The target is YopX, an uncharacterized SPbeta prophage-derived protein from Bacillus subtilis.

Target sequence: MNTAYRVWDGEQMHYWDDEGLSLIIKSNGDWTLKRLYTDVLVPVVDSTNRNAALMWGAKVRGKFIYDRSIVKITSDDKESSDVCEVKFSDGVFQVDVSKISADYDVTAVGWVEYATIEVIGDVYQNPELLEGVK

Starting binder: MKRRFLIPGDATEEELRNFAKTIFRQKEGDDIKDFKEILKEILELYEEKKKEHSGKNLIIEIEVN

All structures and binding outcomes here are computed predictions, not measurements.

## Design 1: position 25

The first change is arginine 25 to lysine, in the binder's first helix. The starting binder has no reliable placement on the target, so Arg25's contacts are unknown. Predicted binding is slightly improved, and this becomes the working design. Lys25 forms a salt bridge with target Asp90, a loop residue, though that does not explain its edge over the equally positive arginine.

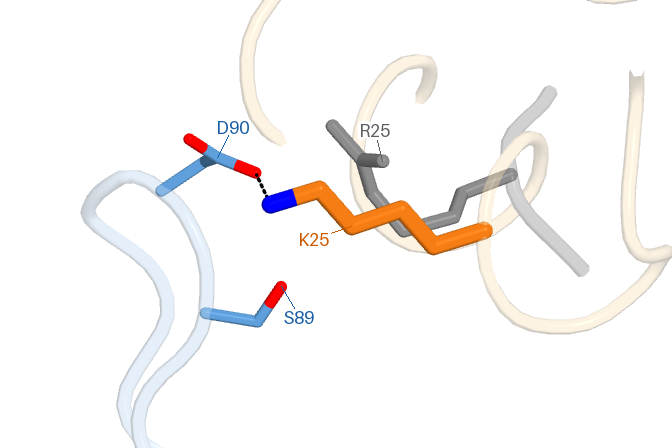
Arginine 25 to lysine, with the old side chain in gray, the new one in orange, and target Ser89 and Asp90 in blue. In every panel, a dashed line is a polar contact in that particular model; the text counts only contacts that most of the models share.

## Design 2: position 22

In the same helix, Thr22 rests against target strand residues Ser89 and Val92. Changing threonine 22 to isoleucine leaves predicted binding essentially unchanged, so threonine stays. The new complex is too uncertain to show what the isoleucine touches.

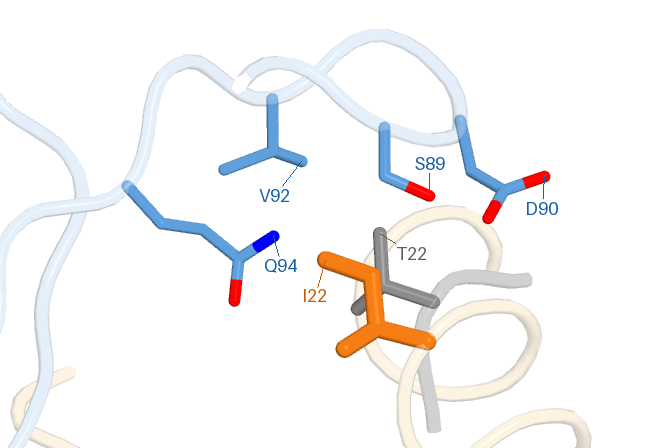
Threonine 22 to isoleucine, beside target Ser89, Asp90, Val92 and Gln94.

## Design 3: position 57

Asn57, on the binder's second strand, contacts target Val112. Changing asparagine 57 to methionine is predicted to weaken binding and is not kept. A hydrophobic side chain might seem a natural partner for valine, but the binder loses its defined placement, leaving the cause unclear.

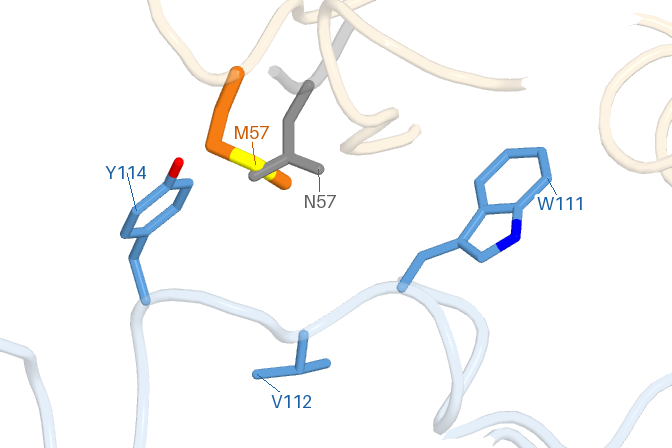
Asparagine 57 to methionine, with target Trp111, Val112 and Tyr114.

## Design 4: position 11

Alanine 11 to aspartate puts a charge on a binder loop residue that only grazes target Arg61. The result is a predicted loss, and alanine stays. With no dependable model of the complex, there is no evidence that the aspartate pairs with that arginine.

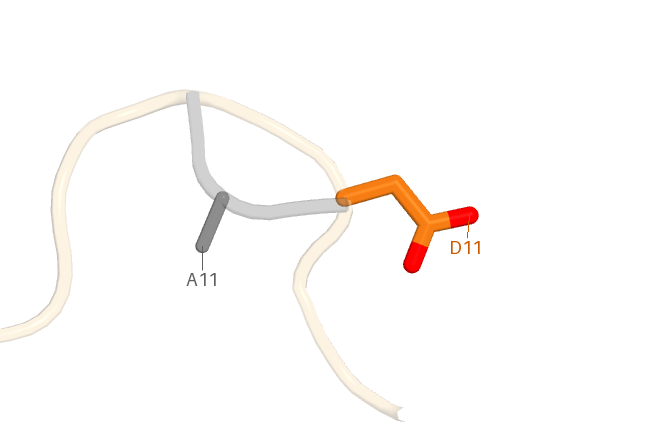
Alanine 11 to aspartate, with the old binder overlaid on the new pose and no target residue near enough to draw.

## Design 5: position 57

Asparagine 57 to arginine replaces the binder's contact with target Val112 with a long, positive side chain. Predicted binding is reduced, so the working design keeps Asn57. As with methionine, the binding geometry becomes uncertain and offers no explanation.

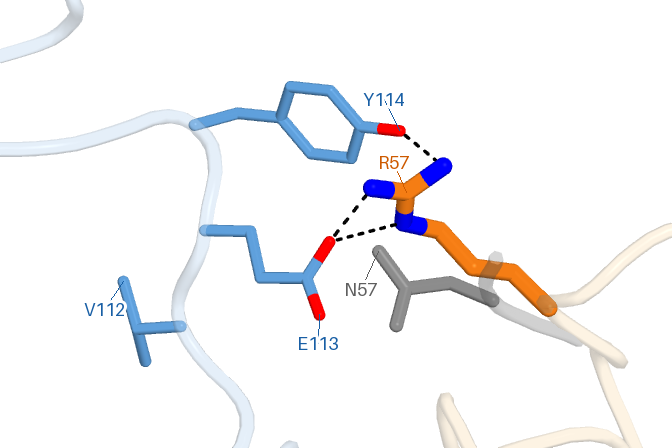
Asparagine 57 to arginine, with target Val112, Glu113 and Tyr114.

## Design 6: position 28

Glu28, in the binder's first helix, has no consistent contact with the target. Changing glutamate 28 to tyrosine gives a slight predicted gain and is carried forward.

Tyr28 has no stable target partner either. Elsewhere, binder Glu15 now meets target Trp111 and binder Phe19 meets target Val92 and Thr107, while binder Leu6 leaves target Val112. The effect is probably indirect: the helix may sit differently, or shedding a negative charge may suit this acidic surface.

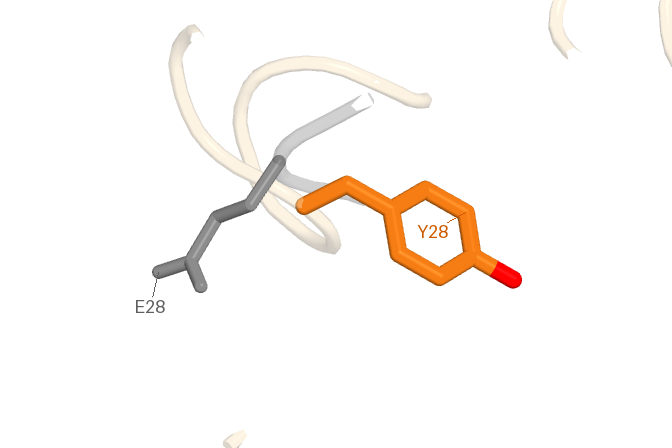
Glutamate 28 to tyrosine, with no target residue close enough to show.

## Design 7: position 22

Threonine 22 to isoleucine returns, now with Tyr28 in the binder. Thr22 still lies against target Ser89 and Val92. This time the change is expected to enhance affinity, and it joins the working design.

Ile22 keeps those neighbors and also reaches target Asp90 and Gln94. Isoleucine is branched like threonine but larger and nonpolar, so it plausibly fills the space better. Given design 2, that benefit seems to depend on the rest of the binder.

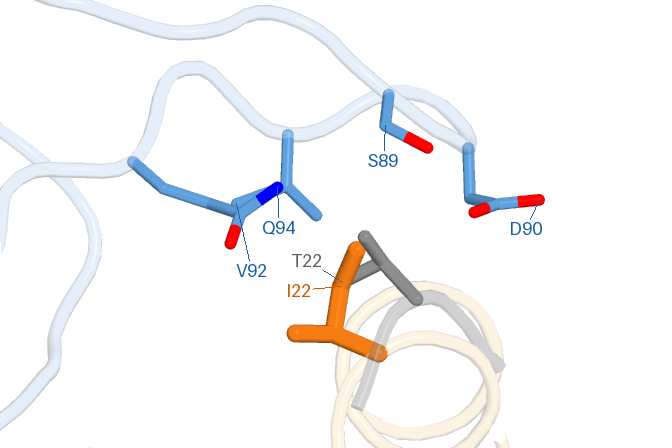
Threonine 22 to isoleucine, among target Ser89, Asp90, Val92 and Gln94.

## Design 8: position 25

Lysine 25 to arginine restores the binder's original residue where Lys25 touches target Asp90 and forms a salt bridge with it. Predicted binding is improved, and arginine is kept.

Arg25 makes the same interactions, while binder Phe19 gains contact with target Ala108. The local contacts do not explain the reversal from design 1, though the intervening changes may have altered which positive side chain fits best.

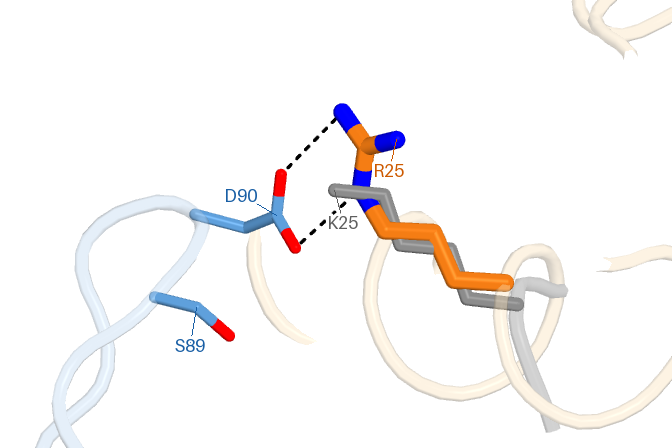
Lysine 25 to arginine, next to target Ser89 and Asp90.

## Design 9: positions 3 and 22

This design combines arginine 3 to lysine with isoleucine 22 to tryptophan. Arg3, on the binder's first strand, forms a salt bridge with target Asp96, and Ile22's neighbors include target Val92 and Gln94. The predicted loss is large, and neither change is kept.

Lys3 loses the bridge and only brushes target Asp105 and Val106. Trp22 touches target Val92, Gln94 and Val106. Other contacts shift too: target Asp90 loses binder Asn18 and pairs with binder Lys21. The missing Asp96 bridge, a helix displaced by the bulky ring, or both could be responsible.

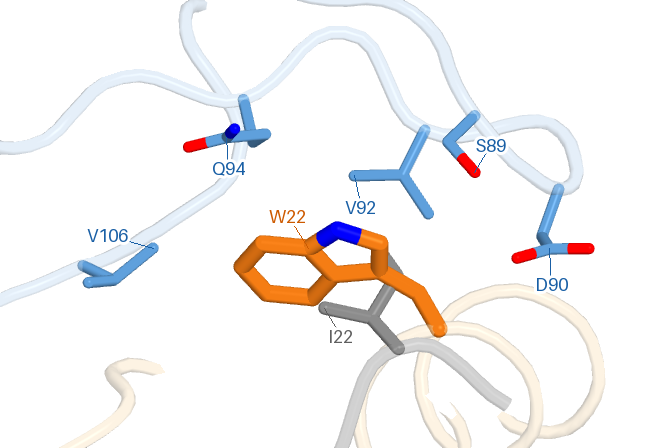
Isoleucine 22 to tryptophan, with target Ser89, Asp90, Val92, Gln94 and Val106.

## Design 10: position 24

Phenylalanine 24 to tyrosine adds a hydroxyl to a binder helix residue with no lasting target contact. The change is predicted to strengthen binding and enters the working design.

Tyr24 likewise has no regular partner on the target. Binder Ile22 registers a gained contact with target Ser89, while binder Phe19 loses target Ala108. These small shifts do not clearly account for the result.

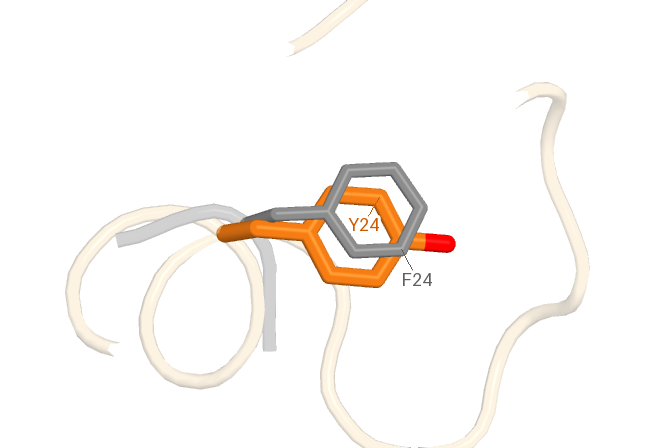
Phenylalanine 24 to tyrosine, with no target residue within drawing distance.

## Design 11: positions 3 and 6

Arginine 3 to isoleucine and leucine 6 to glutamine both alter the binder's first strand. Arg3 pairs with target Asp96. Leu6 nestles against target Tyr104, Thr107, Trp111 and Glu113, and its backbone hydrogen-bonds to target Val106 and Thr107.

Together the changes are expected to reduce affinity sharply, and both are dropped. The binder can no longer be placed reliably. Isoleucine cannot form a salt bridge and glutamine makes a hydrophobic contact polar, so either could be to blame.

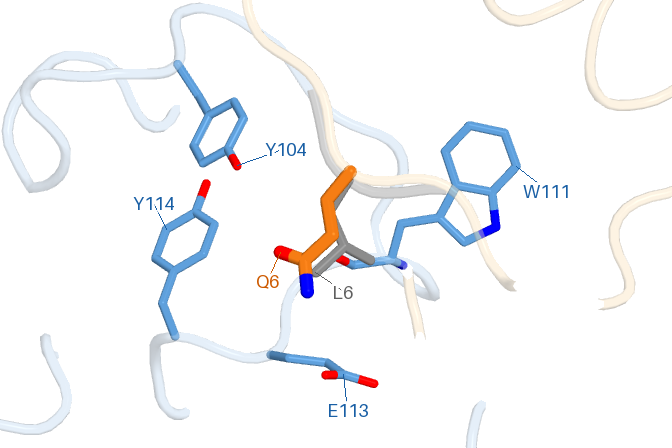
Leucine 6 to glutamine, with the old binder overlaid on the new pose near target Tyr104, Trp111, Glu113 and Tyr114.

## Design 12: positions 57 and 58

Here asparagine 57 to arginine comes with leucine 58 to valine. Binder Asn57 now touches and hydrogen-bonds to target Glu113, while Leu58 has no persistent target contact. The pair yields a predicted gain, and both are kept.

Arg57 forms salt bridges with target Asp103 and Glu113, and Val58 stays out of regular contact. Charge pairing is a plausible reason, but valine's share cannot be separated. Arginine alone gives a predicted loss in design 5, where Asn57 lies against target Val112, so it may need this altered geometry or the neighboring valine.

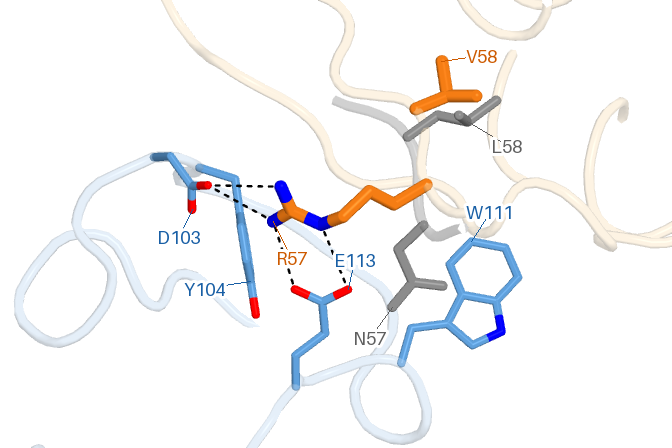
Asparagine 57 to arginine and leucine 58 to valine, with target Asp103, Tyr104, Trp111 and Glu113.

## Design 13: position 59

Ile59, on the binder's second strand, leans on target Asp103. With isoleucine 59 to tyrosine, predicted binding is about the same, and the working design retains isoleucine.

Tyr59 reaches target Tyr104 as well as Asp103. However, binder Arg4 loses its packing and salt bridge with target Asp105 and its hydrogen bond to the backbone of target Ala102. The gains and losses may cancel.

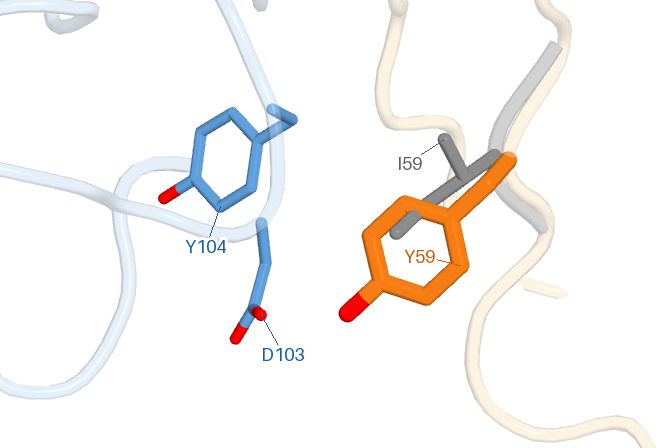
Isoleucine 59 to tyrosine, beside target Asp103 and Tyr104.

## Design 14: positions 6 and 59

Leucine 6 to lysine is paired with isoleucine 59 to tyrosine. Binder Leu6 sits against target Tyr104, Thr107 and Glu113, with its backbone hydrogen bonds intact, and binder Ile59 touches target Asp103. Predicted binding is greatly reduced, and the pair is discarded.

No trustworthy placement emerges. Since Tyr59 alone is roughly neutral in the same working design, Lys6 is the likely cause, perhaps because it puts a charge where leucine provides nonpolar packing.

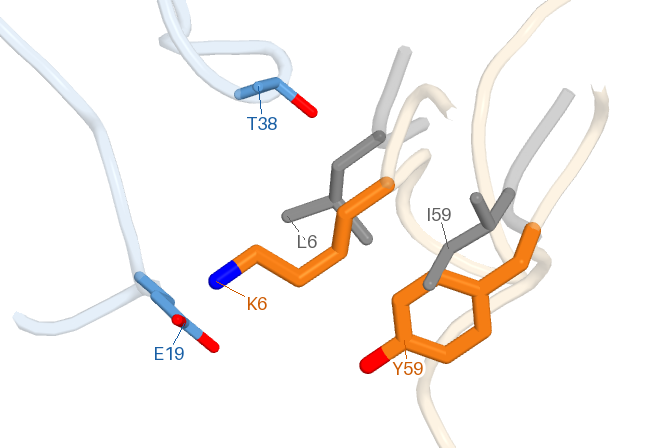
Leucine 6 to lysine and isoleucine 59 to tyrosine, with the old binder overlaid on the new pose and target Glu19 and Thr38 shown.

## The resulting binder

The best overall is design 12: MKRRFLIPGDATEEELRNFAKIIYRQKYGDDIKDFKEILKEILELYEEKKKEHSGKRVIIEIEVN

It differs from the start by Ile22, Tyr24, Tyr28, Arg57 and Val58. Its predicted binding is greatly improved, and its interface is modelled with confidence.

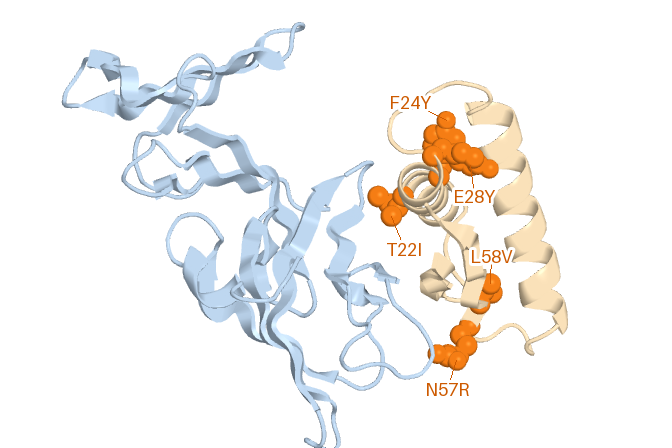
The final complex, with the target in pale blue, the binder in pale orange, and side chains that differ from the start as orange spheres.

The predictions favor a binder whose first strand pairs, through the backbone of Arg4 and Leu6, with target Asp105 and Val106. Nonpolar side chains surround that pairing: binder Phe5 on target Val106, Leu6 on target Tyr104 and Thr107, and Ile7 and Pro8 on target Trp111. From the binder's helix, Phe19 covers target Val92, Val106, Thr107 and Trp111, while the medium-sized Ile22 fits against target Val92 and Gln94.

They also favor positive side chains facing the target's acidic residues: binder Arg3 at Asp96, Arg4 at Asp105, Arg25 at Asp90, and Arg57 at Asp103 and Glu113. Tyrosines at binder positions 24 and 28 appear to help indirectly.

The clearest thing to avoid is a charged or polar residue at binder position 6. Replacing Arg3 or putting tryptophan at 22 also looks risky, although all of these are tested only in pairs. Preferences at positions 22, 25 and 57 vary with the surrounding sequence, so a change with no predicted benefit can be worth retrying once the binder has changed elsewhere.